Engineer: The target is a SAUR family protein from Mesangiospermae: MAKKVKAEERRRRAPKGHFVVYVGNEMKRFVIPTYFLKIPIFQQLLDEAAEEYGYNYQLGILLPCNESSFINLIAFLKKHY

The starting antibody Fv, numbered sequentially along each chain, is: VH: QVQLQESGPGLVKPSETLSLTCTVSGFSNGLHSYHWVRQAPGKGLEWLGVINWVRITIYNTPFTSRLTISVDTSKNQFSLKLSSVTAADTAVYYCARDNLFIIVHWGQGTLVTVSS VL: EIVLTQSPDFQSVTPKEKVTITCRASQSSGKFLHWYQQKPDQSPKLLIKHARRLLSGIPSRFSGSGSGTDFTLTINSLEAEDAATYYCQQRNKDIQTFGQGTKLEIK

Analyst: All structures and binding outcomes here are computed predictions, not assay results.

Engineer: Heavy-chain L31 rests against target I41, L73 and F76; light-chain S29 has no steady contact. Does L31->V + S29->I reduce the hold on the target?

Analyst: No, the predicted hold becomes firmer, making this the baseline. V31 keeps L73 and F76 but loses I41, while I29 grazes target N25. These contacts don't explain the gain.

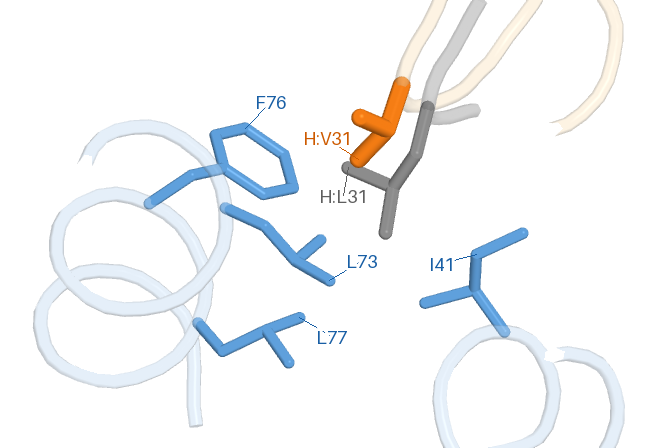
Heavy-chain L31->V, old side chain gray and new orange, with target I41, L73 and F76 in blue. Dashes in these pictures mark polar contacts in a single prediction; a bond that most other predictions lack is treated as absent in the text.

Engineer: Light-chain F32 lies against target G24, N25, P64 and C65; light-chain R91 makes a backbone hydrogen bond to target N66. Does the F32->M + R91->Y mutant hold on as well?

Analyst: Yes, about as well in the predictions, so the baseline stays. M32 trades P64 for N66, and Y91 keeps the backbone bond, though light-chain H50 loses its bond to P64. Flexible methionine probably covers this surface adequately.

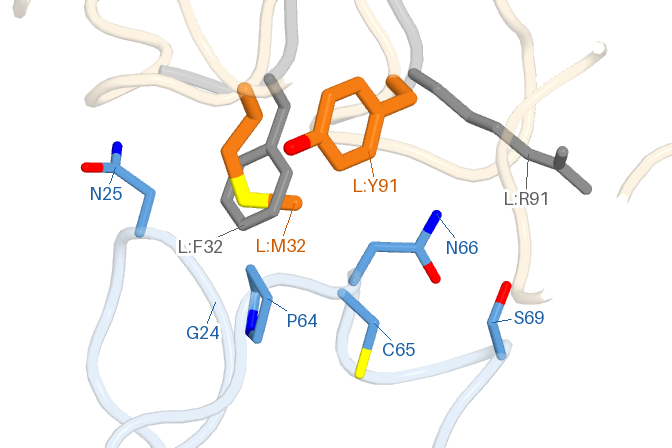
Light-chain F32->M + R91->Y beside target G24, N25, P64, C65 and N66.

Engineer: Heavy-chain W53 contacts target N72, L73 and F76. W53->F would impair recognition. True?

Analyst: Not true; predicted recognition improves greatly, and this becomes the baseline. F53 keeps all three partners. Heavy-chain V31 and V54 gain target I41 and N72 respectively, and light-chain K93 gains a backbone bond to target N66. The smaller ring may let its neighbors settle closer.

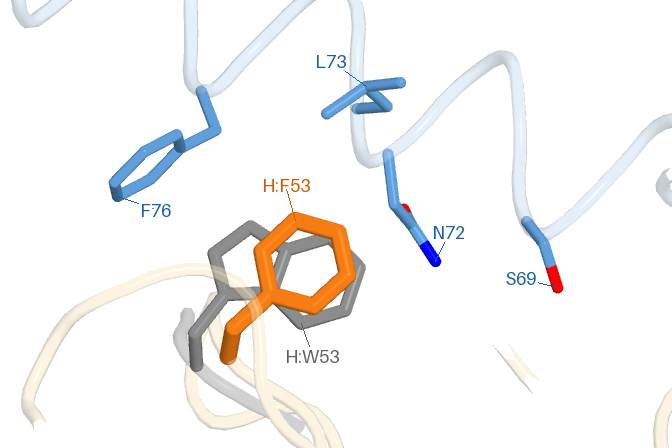
Heavy-chain W53->F beside target N72, L73 and F76.

Engineer: Heavy-chain V31 touches target I41, L73 and F76; heavy-chain L100 touches target I41 and Q44. Does V31->M + L100->Y reduce the hold?

Analyst: Yes, the modelled hold drops sharply. M31 loses F76, while Y100 leaves I41, hydrogen-bonds to Q44 and meets target E48. Either larger side chain may fit this hydrophobic patch poorly.

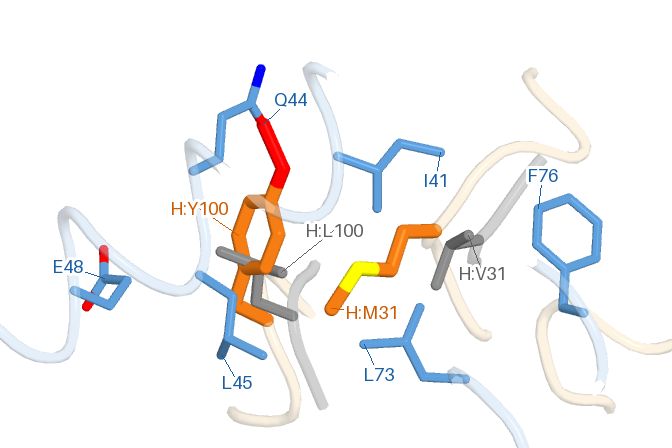
Heavy-chain V31->M + L100->Y beside target I41, Q44, E48, L73 and F76.

Engineer: Heavy-chain G30 just brushes target F76. Does G30->E hold on as well?

Analyst: Yes, predicted binding is similar. E30 finds no steady partner, so its charge probably adds little. Light-chain K31 also loses its salt bridge to target E52.

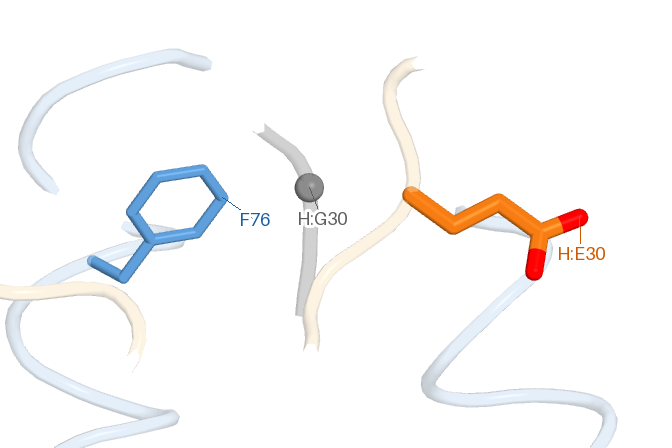
Heavy-chain G30->E with target F76.

Engineer: In the baseline, light-chain K31 has that bridge, and light-chain K93 its backbone bond to target N66. K31->R + K93->N would impair recognition. True?

Analyst: Not true; computed recognition stays steady. R31 keeps the bridge and adds target Y53, while N93 only skims N66. A small gain and loss may cancel.

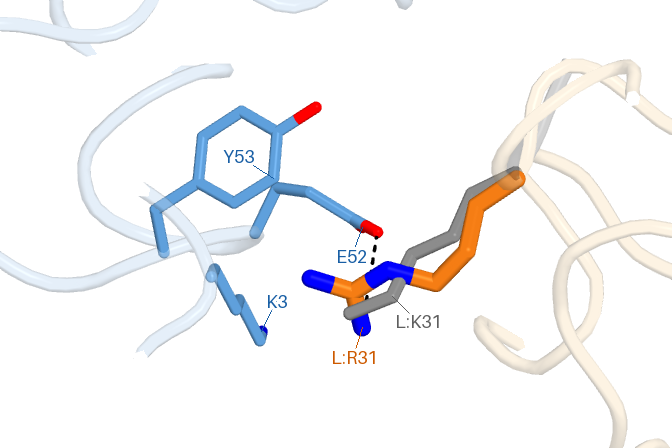
Light-chain K31->R beside target E52 and Y53.

Engineer: Heavy-chain L100 meets target I41 and Q44; light-chain R91 bonds to target N66. Does L100->G + R91->T weaken the hold?

Analyst: Yes, the predicted hold is much weaker. G100 merely grazes target E48, and T91 loses the backbone bond. Removing leucine's hydrophobic packing is a plausible cause, though neither mutation is isolated.

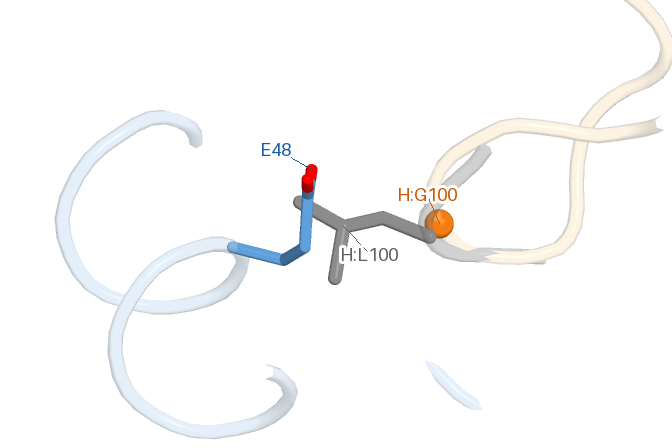
Heavy-chain L100->G near target E48, with the old binder overlaid on the new pose.

Engineer: Light-chain F32 covers target G24, N25, P64 and C65; light-chain R53 forms salt bridges with target E48, E51 and E52. Does F32->Y + R53->F hold on as well?

Analyst: No, it is expected to hold far less well. Y32 adds hydrogen bonds to the G24 and C65 backbones, but F53 lies uncharged against E51 and E52, and light-chain K93 loses its backbone bond. The lost salt bridges may outweigh tyrosine's additions.

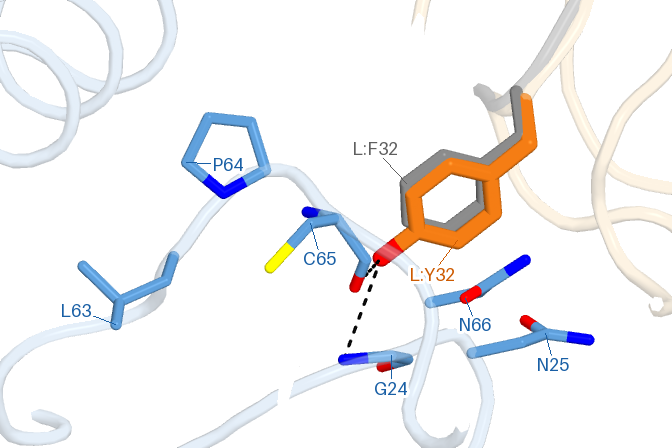
Light-chain F32->Y beside target G24, N25, P64 and C65.

Engineer: Light-chain R91 and D94 hydrogen-bond to target N66 and S68 respectively. R91->N + D94->E would impair recognition. True?

Analyst: Not true; modelled recognition is about unchanged, despite some contacts lost elsewhere. Both bonds persist, probably because a backbone bond accepts various side chains and glutamate resembles aspartate.

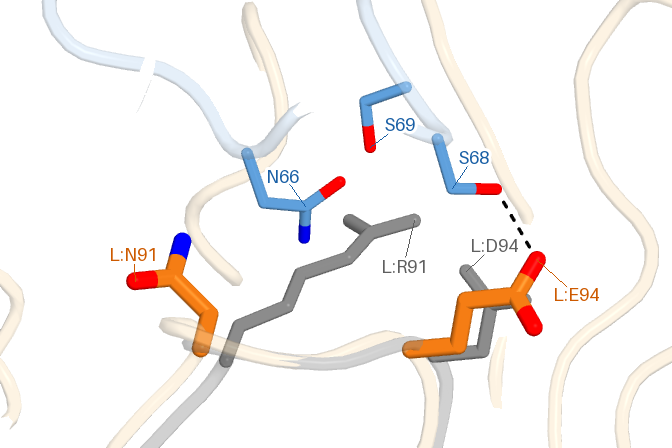
Light-chain R91->N + D94->E beside target N66, S68 and S69.

Engineer: Light-chain N92 lightly touches target N25 and N66. Does N92->D reduce the hold?

Analyst: No, the predicted hold is essentially unaffected. D92 remains peripheral. Light-chain K31 and K93 lose their bonds to target E52 and N66, suggesting those are dispensable.

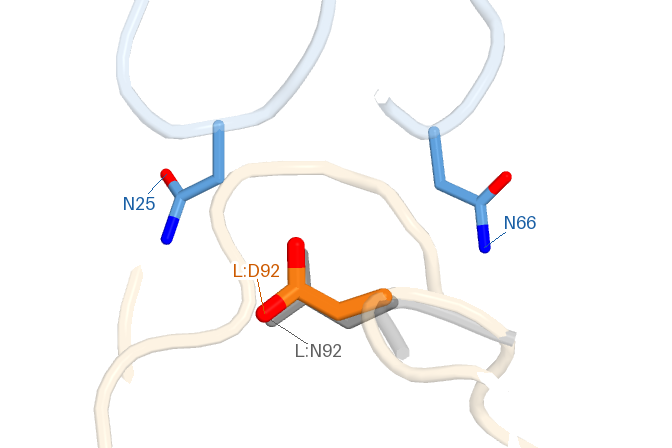
Light-chain N92->D beside target N25 and N66.

Engineer: Heavy-chain G30 skims target F76; light-chain K31 pairs with target E52. Does G30->V + K31->N hold on as well?

Analyst: Yes, about as well by prediction. V30 reaches target I41, perhaps offsetting the bridge that N31 gives up. Light-chain R53 swaps its bridge to target E51 for a bond to that residue's backbone.

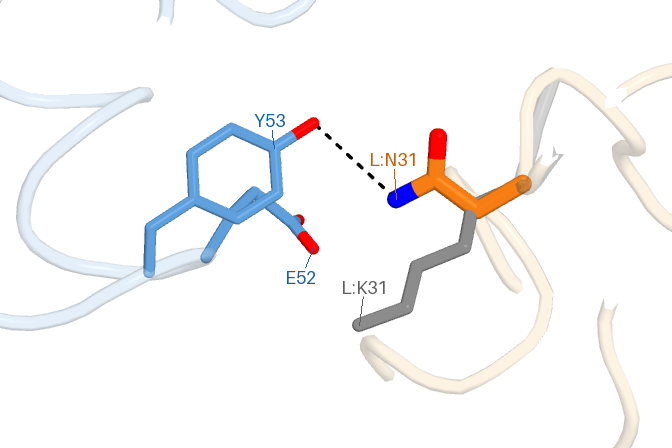
Light-chain K31->N beside target E52 and Y53.

Engineer: Heavy-chain G30 still skims target F76, and light-chain D94 bonds to target S68. G30->V + D94->S would impair recognition. True?

Analyst: True, predicted recognition suffers badly. V30 only brushes target I41 and Q44, and heavy-chain V31 loses target L73. Since the previous mutant tolerates G30->V, suspicion falls on D94->S, yet S94 keeps the S68 bond, so the contacts leave the cause unclear.

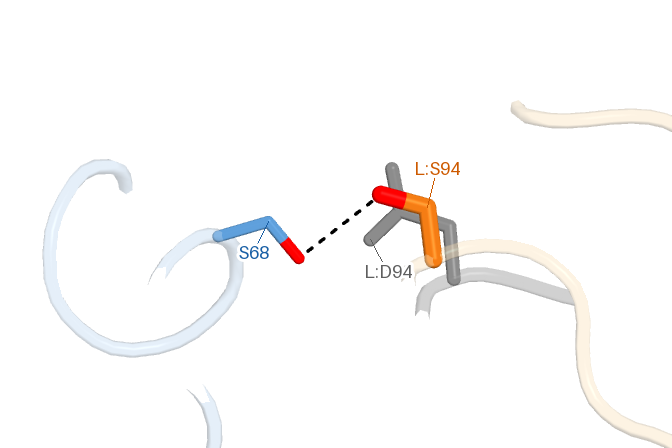
Light-chain D94->S beside target S68.

Engineer: Light-chain F32 spans target G24, N25, P64 and C65, while light-chain D94 has its S68 bond. Does F32->W + D94->N reduce the hold?

Analyst: Yes, the computed hold falls steeply. W32 retains only P64, N94 hardly reaches S68, and light-chain S28 and K93 lose their bonds to target N25 and N66. Tryptophan may be too bulky, and losing the acid at 94 may also matter.

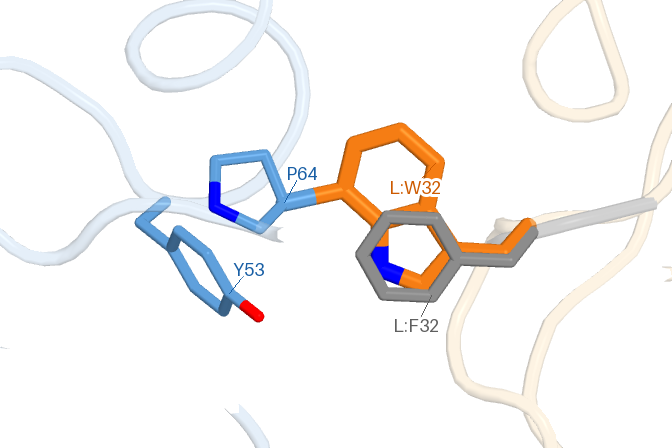
Light-chain F32->W near target Y53 and P64, with the old binder overlaid on the new pose.

Engineer: Heavy-chain V54 touches target N72 and F76; light-chain K31 pairs with target E52. Does V54->L + K31->R hold on as well?

Analyst: Yes, and it is predicted to hold even better, becoming the baseline. L54 keeps both partners, while R31 trades the bridge for target Y53. K31->R appears in an earlier neutral mutant, so leucine's longer reach may be responsible, though it isn't isolated.

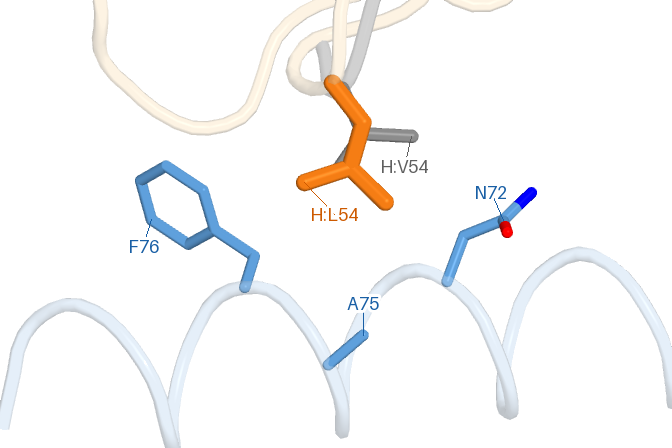
Heavy-chain V54->L beside target N72, A75 and F76.

Engineer: Heavy-chain F101 sits against target C65, S69 and L73. F101->N would impair recognition. True?

Analyst: True, modelled recognition is severely impaired. N101 hydrogen-bonds to S69 but loses the ring's packing, and several light-chain contacts disappear. One polar bond probably cannot replace that hydrophobic surface.

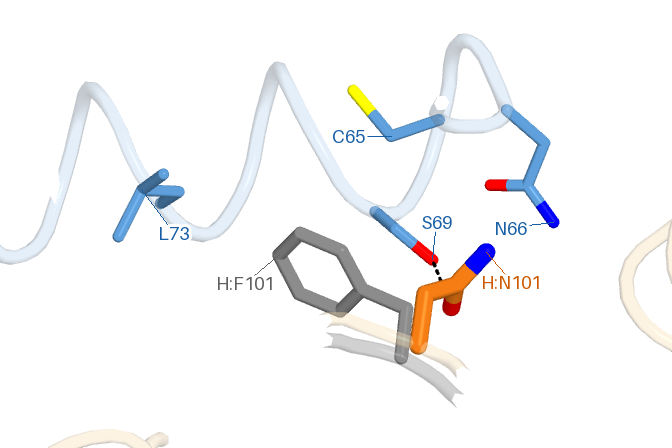
Heavy-chain F101->N beside target C65, S69 and L73.

Engineer: Which design ranks best overall?

Analyst: The one carrying heavy-chain L31->V + W53->F + V54->L and light-chain S29->I + K31->R. Its interface is confidently modelled, and its predicted binding far exceeds the start's: VH: QVQLQESGPGLVKPSETLSLTCTVSGFSNGVHSYHWVRQAPGKGLEWLGVINFLRITIYNTPFTSRLTISVDTSKNQFSLKLSSVTAADTAVYYCARDNLFIIVHWGQGTLVTVSS VL: EIVLTQSPDFQSVTPKEKVTITCRASQSIGRFLHWYQQKPDQSPKLLIKHARRLLSGIPSRFSGSGSGTDFTLTINSLEAEDAATYYCQQRNKDIQTFGQGTKLEIK

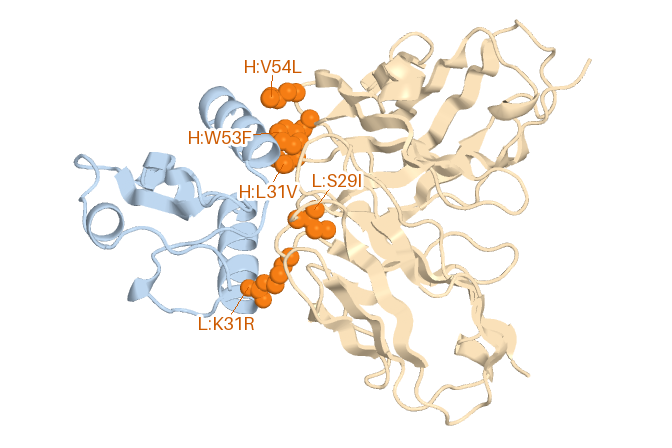
The final complex, target pale blue and binder pale orange, with side chains that differ from the start as orange spheres.

Engineer: What does this target want from a binder?

Analyst: The predictions favor well-sized hydrophobic side chains against target I41, L73 and F76: heavy-chain phenylalanines at 53 and 101, supported by V31, L54 and L100. They also appear to favor light-chain R53 facing the acidic helix, phenylalanine or methionine at light-chain 32 against the target's loops, and an acid at light-chain 94. Light-chain 31, 92 and 93 look more tolerant.

They disfavor tryptophan at heavy-chain 53 and asparagine at heavy-chain 101. On paired mutations alone, they also caution against glycine or tyrosine at heavy-chain 100, tryptophan at light-chain 32, and removing the charge at light-chain 53 or 94. Extra hydrogen bonds do not appear to repay lost packing or salt bridges.